Editing an antibody Fv against a gliding motility-associated protein

The target was a bacterial gliding motility-associated C-terminal domain-containing protein, possibly a single domain of it.

Target sequence: MKVYKGPDIFVPNAFTPNNDGRNDVLKAIPVGIKVFKYFVIYNRYGEKIFHSTNPSQGWNGNLNGRLQPNGVFVWYAEGEDVNGKLITRKGTVLLLQ

Starting heavy (HC) and light (LC) variable domains, each numbered sequentially: VH: QVQLVQSGAEVKKPGSSVKVSCKASGGTYNLYRMSWVRQAPGQGLEWMGWIMTGVGDPNYAQKFQGRVIITADESSNTAYMELNSLKSEDTAVYYCAKELDDDNFDEGYEMIMAMAIWGQGTMVTVSS VL: DIVLTQTPLSLPVSLGDQASISCRSSQSLLGSDGNTNLHWYLQKPGQSPKLLIYKVSNRASGVPDRFSGSGSGTDFTLKISRVEAEDLGVYFCSQRRSASSITFGAGTKLELK

In silico complex, binder last:
């Protein structure tokens, strides 16, 4: 059981969008967030390749039907807790085919 | 290093609008939080709102809600602040300011709402 | 809105003096995550503000170690161990408690006697 440490947004550090039914979709996991604002992913060139305001949606590794190369991508996520406090997170994720 | 260059000084009549631009250069990211802060002559600093530029998601101070529009154009790395229904008390220097970025891309750290990089300021004078 | 009260409003000093500036908040600035978003800026005449200290006690890049911040809850202090001429100007504290609540203190002018 994971101990609750206050409002947070979690994103895995790697995923494998190879359609084996495991780790094929990368999504943000809000905890204690009243208003989810966004989850966005950028490639190493600064191009925005995924954008969602719905925490149930995740990135399947594609841009315009084209699977992105293996490598490191940068993500950002943000939401507000019940008190209106802004919870902002960023990090990297490794895409492995 | 990031630099913020703002549009030039403006003289406006009461009841009109002003739109100040703030161009960011030298950065490595297209997503950043940009605040707008004003300072009337001889007065302190007053926060007006911010936008997350890569998302286009503004947040406004209650005092300015309904009068201020903050936008951003990702393709030009330029943020804008438009203030409507100008009055003489809106005479001020208007600053854009970028949030402090942590240079370390560790997973899960919280971005800080401290304004690390400031534009040079834009004087807006509202006179009848 | 959270009110930040700075004292003193004017602080005359001689070069080499220790200086101390107070910022008091109308509400606790301690966040549920244990962070306190209380920041200090210096504005020199004719210039934009410059970030000095963020999150109570962290010096921004390039800020000399003669600047230190401390405090918790509602009471915060900026100290300058030995004032230099380049330190003169107006010091502002600032807080961010929520997404739409960012406020500044009225400023403390550090000036020569």
């Amino acid at each position: 059981m994971k101990v609750y440490k206050g409002p947070d947004i979690f994103v895995p550090n790697a995923f494998t969008p190879n359609n084996d039914g495991r780790n094929d979709v990368l999504k943000a996991i809000p905890v204690g967030i009243k208003v989810f604002k966004y989850f966005v992913i950028y490639n190493r060139y600064g191009e925005k390749i995924f954008h969602s305001t719905n925490p149930s949606q995740g990135w399947n590794g594609n841009l315009n039907g084209r699977l992105q190369p293996n490598g490191v991508f940068v993500w950002y996520a943000e939401g507000e807790d019940v008190n209106g406090k802004l919870i902002t997170r960023k990090g990297t994720v490794l895409l492995l085919q | 290093q990031v630099q913020l260059v703002q549009s030039g000084a403006e003289v406006k009549k009461p009841g009109s609008s002003v739109k100040v631009s703030c161009k960011a250069s030298g950065g490595t990211y297209n997503l950043y939080r940009m605040s707008w802060v004003r300072q009337a002559p001889g007065q302190g600093l007053e926060w007006m709102g911010w936008i997350m530029t890569g998302v286009g998601d503004p947040n406004y101070a209650q005092k300015f809600q309904g009068r201020v529009i903050i936008t951003a154009d990702e393709s030009s790395n330029t943020a804008y602040m438009e203030l409507n229904s100008l009055k003489s008390e809106d005479t001020a220097v208007y600053y854009c300011a970028k949030e402090l970025d942590d240079d370390n891309f560790d997973e899960g750290y919280e971005m800080i709402m401290a304004m690390a990089i400031w534009g040079q300021g834009t004087m807006v004078t509202v006179s009848s | 809105d959270i009110v930040l009260t700075q004292t003193p409003l004017s602080l005359p000093v001689s070069l080499g003096d220790q200086a101390s500036i107070s910022c008091r908040s109308s509400q606790s600035l301690l966040g549920s995550d244990g962070n306190t978003n209380l920041h200090w800026y210096l504005q020199k005449p004719g210039q934009s503000p410059k970030l000095l200290i963020y999150k109570v006690s962290n010096r921004a890049s390039g800020v000399p170690d003669r600047f230190s911040g401390s405090g918790s809850g509602t009471d915060f202090t900026l100290k300058i161990s030995r004032v230099e001429a380049e330190d003169l100007g107006v010091y502002f504290c600032s807080q961010r408690r929520s997404a739409s609540s960012i406020t500044f203190g009225a400023g403390t002018k550090l000036e020569l006697k």

Every structure and outcome here is a computer model's prediction rather than a laboratory measurement.

1. The first candidate was HC D106A + LC S32G. HC Asp106, in CDR-H3, grazed target Lys90 and Gly91, and LC Ser32, in CDR-L1, grazed target Lys85. It underperformed the starting design in silico, leaving that design as the reference. No reliable pose emerged, and such faint original contacts did not explain the loss.

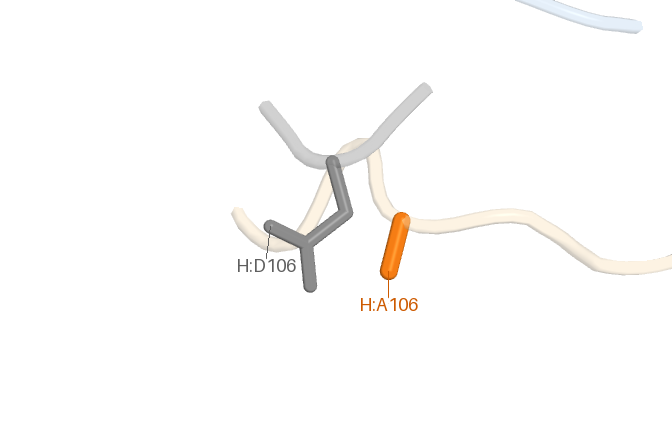
HC D106A, with no target residue near enough to draw; close-ups show old side chains in gray, new ones in orange and target residues in blue. The close-ups each come from a single predicted structure, whose polar contacts are dashed; the text follows the consensus of the predictions, so the two can differ.

2. In HC Y29I + Y109Q, HC Tyr29 had no lasting target contact, while HC Tyr109 brushed target Thr88 and Arg89. The candidate ranked about level with the reference, which stayed. HC Ile29 remained uninvolved, and HC Gln109 made only light contact, now including target Lys90. The pose shifted, trading some interactions for others, and neither tyrosine appeared essential.

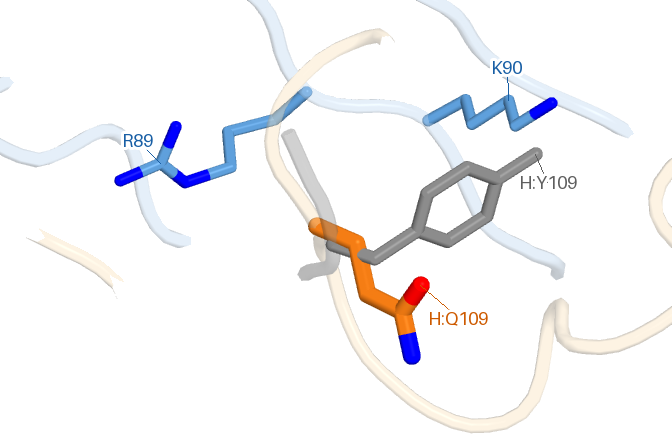
HC Y109Q beside target Arg89 and Lys90.

3. Next came HC P58T + D106E + Y109S. HC Pro58, in CDR-H2, had no steady contact, and HC Asp106 and Tyr109 lay lightly against the target strand running from Thr88 to Gly91. Predicted affinity increased greatly, making this the reference. HC Ser109 packed against target Lys90 and formed a backbone-to-backbone hydrogen bond with it, while HC Asp102 gained a salt bridge to the same lysine. HC Thr58 and Glu106 touched the target only faintly. A smaller residue at HC 109 may have let the loop approach the strand, though no edit was tested alone.

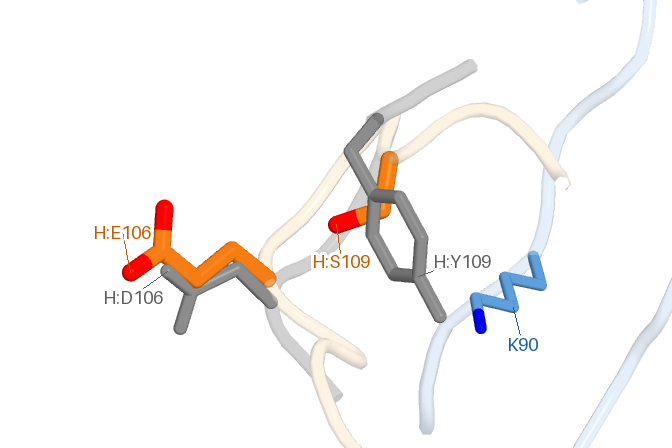
HC Y109S and D106E near target Lys90.

4. HC S109D + M111S changed that serine along with HC Met111, which packed against target Tyr76, Glu78 and Thr88 and hydrogen-bonded to Thr88 through its backbone. The candidate ranked lower and was dropped. In a shifted pose, both new residues merely skimmed target Thr88, and the salt bridge to Lys90 disappeared. Serine probably could not fill the space covered by methionine, and aspartate may have disturbed the backbone pairing.

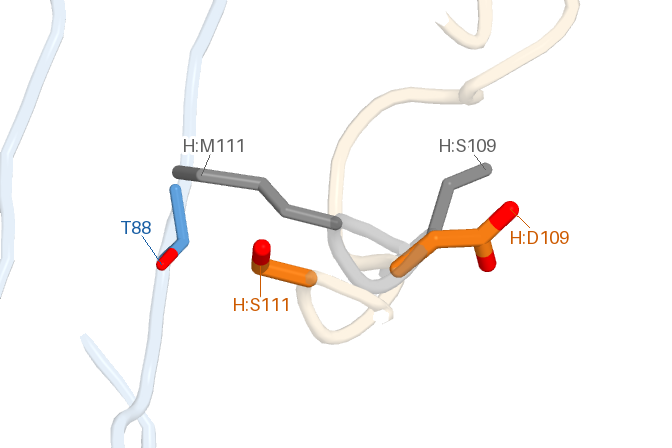
HC M111S and S109D near target Thr88, with the old binder laid onto the new pose.

5. HC Y29R + L31Y altered CDR-H1, where HC Tyr29 now grazed target Gly46 and HC Leu31 rested on target Tyr38, Tyr42 and Tyr76. The pair was expected to reduce affinity sharply, so the reference held. HC Arg29 found no steady partner. HC Tyr31 added packing on target Val40 and a hydrogen bond to Tyr38, but HC Asp57 and Met111 lost some packing. The local gains did not account for the drop; a crowded hydroxyl or the added positive charge might have been costly.

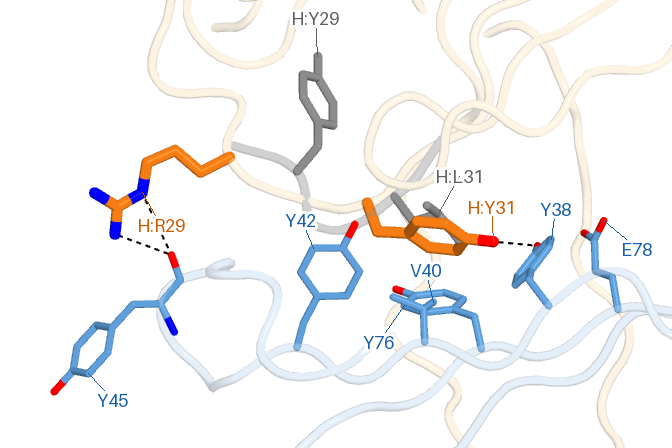
HC L31Y and Y29R, with target Tyr38, Val40, Tyr42, Tyr45, Tyr76 and Glu78.

6. HC L31F + M113L replaced the same leucine on the tyrosine patch, plus HC Met113, which lay against target Thr88. This candidate outperformed the reference in silico and took its place. HC Phe31 kept the tyrosine contacts and reached target Val40, whereas HC Leu113 only brushed Leu86 and Thr88. A nonpolar ring plausibly suited the aromatic patch, but either edit could have supplied the gain.

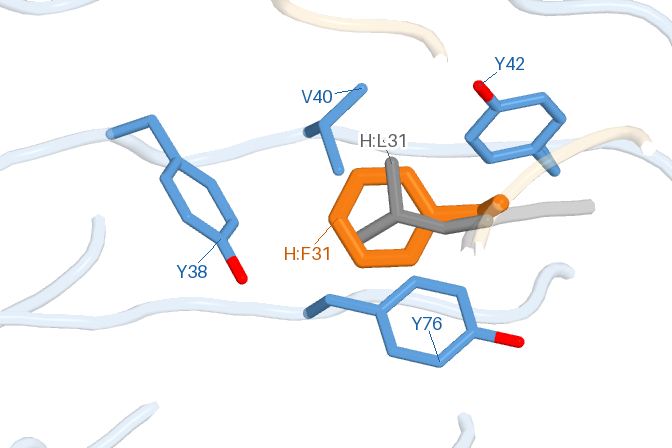
HC L31F among target Tyr38, Val40, Tyr42 and Tyr76.

7. HC F31L + E99D reversed the phenylalanine edit, at the site touching target Val40 and the tyrosines, and shortened HC Glu99, which had no stable contact. Predicted affinity increased, and both edits were carried forward. HC Leu31 gave up target Val40, HC Asp99 stayed off the target, and HC Met111 gained packing on Lys90. The aspartate may have helped indirectly by shaping CDR-H3. The ring at HC 31 was evidently dispensable.

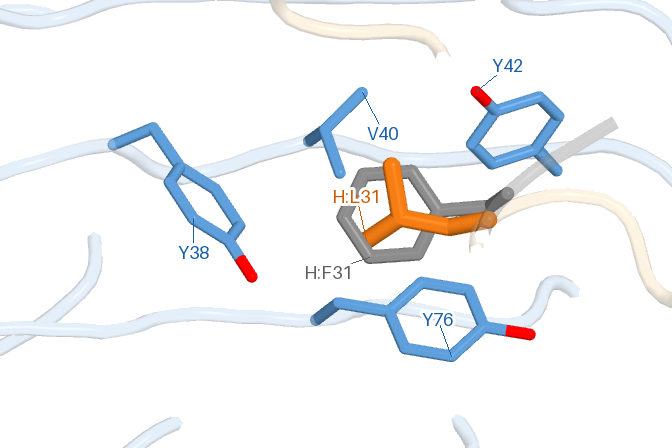
HC F31L among target Tyr38, Val40, Tyr42 and Tyr76.

8. The next candidate combined HC N59D + S109A + LC G31R. HC Asn59 hydrogen-bonded to target Lys37 and Glu80, HC Ser109 paired with the Lys90 backbone, and LC Gly31 grazed Lys85. It ranked far lower and was discarded, with no dependable pose. Charge repulsion was one possible cause, since the edits would put aspartate near target Glu80 and arginine near Lys85.

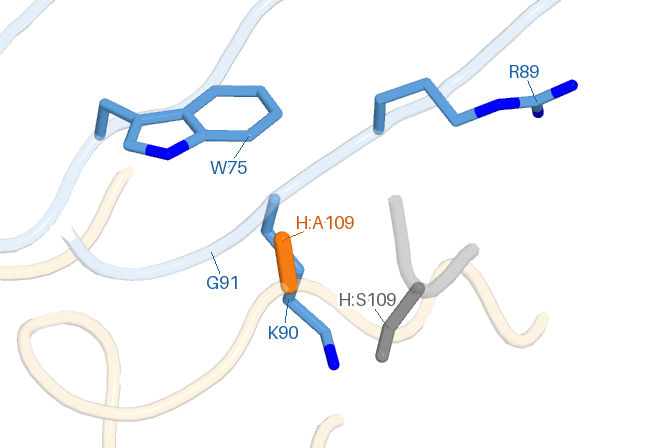
HC S109A laid onto the earlier design's pose, with target Trp75, Arg89, Lys90 and Gly91.

9. In HC N30S + LC R97Y, HC Asn30 packed against target Tyr42 and Tyr76, with a backbone hydrogen bond to Tyr42. LC Arg97, in CDR-L3, skimmed target Lys85. Predicted affinity was essentially unchanged, as was the reference. HC Ser30 hydrogen-bonded to target Tyr42, and LC Tyr97 packed on Lys85 and paired with the Leu86 backbone. Lost contacts around target Lys37 and Glu80 may have offset these gains.

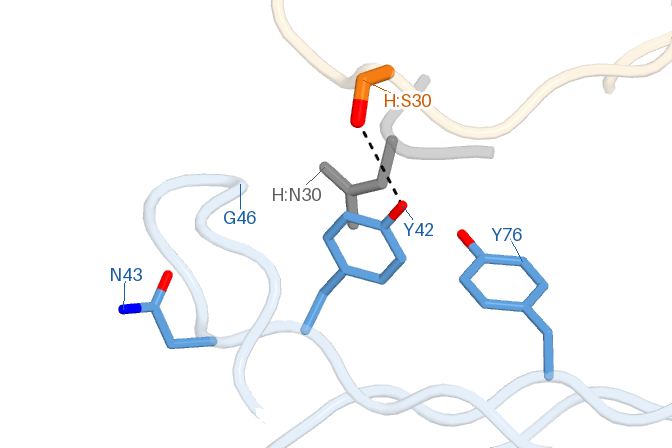
HC N30S near target Tyr42, Asn43, Gly46 and Tyr76.

10. HC L31S + F105N + LC G31T involved HC Leu31 on the tyrosine patch, HC Phe105 against target Val74, Tyr76, Lys90 and Gly91, and LC Gly31 at the edge of Lys85. The candidate underperformed in silico and was set aside. HC Ser31 held only target Tyr42, HC Asn105 packed on Thr92 instead, and LC Thr31 lost touch. Small polar side chains probably left the hydrophobic surface poorly covered.

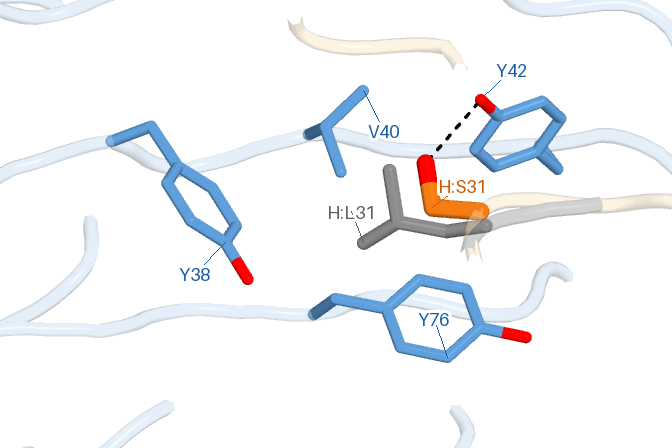
HC L31S facing target Tyr38, Val40, Tyr42 and Tyr76.

11. Before HC M52I + E110T, HC Met52 leaned on target Tyr38 and HC Glu110 formed a salt bridge with target Arg89. Predicted affinity decreased steeply, and neither edit was kept. The model could not place this candidate with confidence. Threonine could not supply the charge pairing, and branched isoleucine may have fitted less well than flexible methionine.

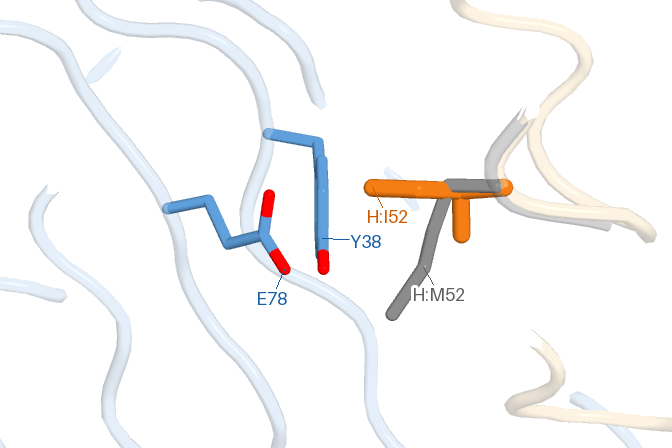
HC M52I laid onto the earlier design's pose, with target Tyr38 and Glu78.

12. HC N30L + LC R97T revisited the asparagine beside target Tyr42 and Tyr76 and the arginine bordering Lys85. The candidate performed much like the reference in silico and did not replace it. HC Leu30 packed against target Tyr42 and Gly46, while LC Thr97 brushed Gly84, Lys85 and Leu86. Both positions seemed tolerant of varied chemistry.

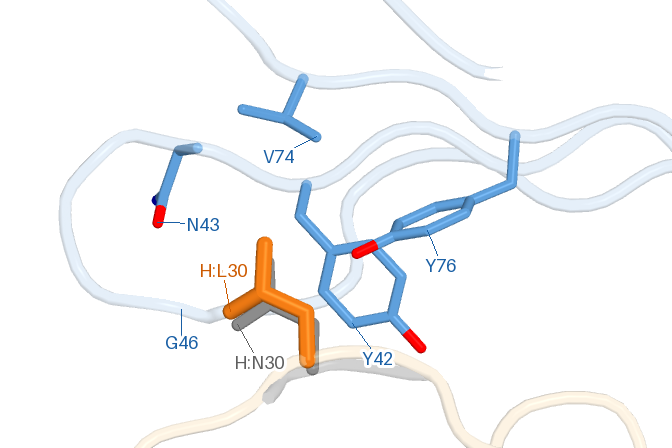
HC N30L with target Tyr42, Asn43, Gly46, Val74 and Tyr76.

13. In HC E107P + LC R97Y, HC Glu107 had lightly touched target Lys2, Phe10, Val11 and Asn13, and LC Arg97 had grazed Lys85. The ranking hardly moved, so the reference remained. HC Pro107 skimmed target Lys90 and Gly91. LC Tyr97 again engaged Lys85 and Leu86, but hydrogen bonds to target Glu80 and Gly84 were lost elsewhere, suggesting another even trade.

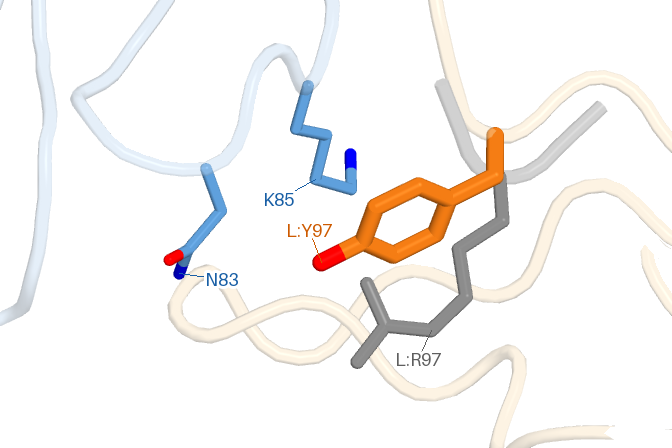
LC R97Y near target Asn83 and Lys85.

14. HC M111Y + LC A99S changed the methionine spanning target Tyr76, Glu78, Thr88 and Lys90, and the alanine that packed against Glu80 and Leu86 and paired with the Gly84 backbone. These edits were expected to reduce affinity and were not adopted. HC Tyr111 added hydrogen bonds to target Tyr38 and the Ala77 backbone. LC Ser99 bonded to Glu80 but lost the Gly84 pairing, and HC Asn59 lost its bonds to Lys37 and Glu80. The new polar contacts may have come at the expense of better ones.

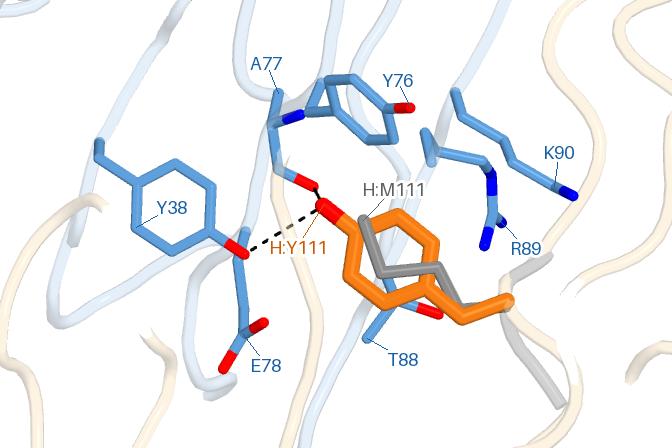
HC M111Y with target Tyr38, Tyr76, Ala77, Glu78, Thr88, Arg89 and Lys90.

15. HC D102E + F105Y + G108V enlarged three CDR-H3 residues. HC Asp102 formed a salt bridge with target Lys90, HC Phe105 covered Val74, Tyr76, Lys90 and Gly91, and HC Gly108 brushed Arg89 and Lys90. The candidate ranked far below the reference, which stood, and gave no trustworthy pose. Extra bulk or the loss of glycine's flexibility may have disrupted the loop.

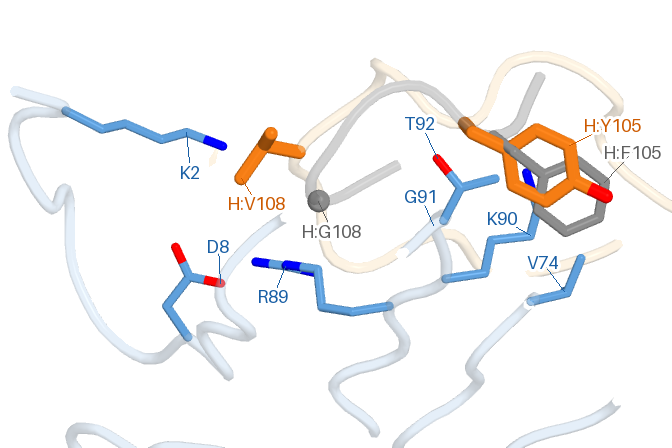
HC F105Y and G108V laid onto the earlier design's pose, with target Lys2, Asp8, Val74, Arg89, Lys90, Gly91 and Thr92.

The best design was candidate 7, carrying HC P58T + E99D + D106E + Y109S + M113L. It ranked far higher than the start and had a confidently predicted interface.

Final sequences: VH: QVQLVQSGAEVKKPGSSVKVSCKASGGTYNLYRMSWVRQAPGQGLEWMGWIMTGVGDTNYAQKFQGRVIITADESSNTAYMELNSLKSEDTAVYYCAKDLDDDNFEEGSEMILAMAIWGQGTMVTVSS VL: DIVLTQTPLSLPVSLGDQASISCRSSQSLLGSDGNTNLHWYLQKPGQSPKLLIYKVSNRASGVPDRFSGSGSGTDFTLKISRVEAEDLGVYFCSQRRSASSITFGAGTKLELK

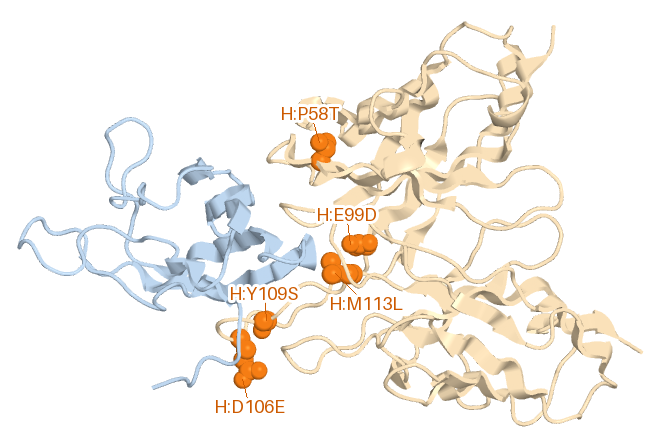
The final complex, with the target pale blue, the binder pale orange and side chains differing from the start as orange spheres.

For this target, the predictions favored nonpolar cover of the surface formed by Tyr38, Tyr42, Val74 and Tyr76. Leucine or phenylalanine at HC 31, methionine at HC 52 and 111, and phenylalanine at HC 105 supplied it, while HC Trp50, HC Leu113 and LC Ala99 covered target Leu86. They also favored CDR-H3 lying close along target Thr88 to Gly91, with a small serine at HC 109 and the backbone paired to Lys90.

Complementary charges completed the modelled interface. HC Asp57, Glu74, Asp102 and Glu110 met target Lys37, Lys48, Lys90 and Arg89, respectively. LC Asp33 met Lys85, HC Arg33 met Glu78, and neutral HC Asn59 bridged Lys37 and Glu80.

HC 30, HC 107 and LC 97 tolerated change. Since edits came in groups, the cautions are inferences: the predictions disfavored small polar residues or tyrosine at HC 31, 105 and 111, added bulk at HC 108, broken salt bridges and new like-charge neighbors. Extra contacts alone did not reliably raise predicted affinity.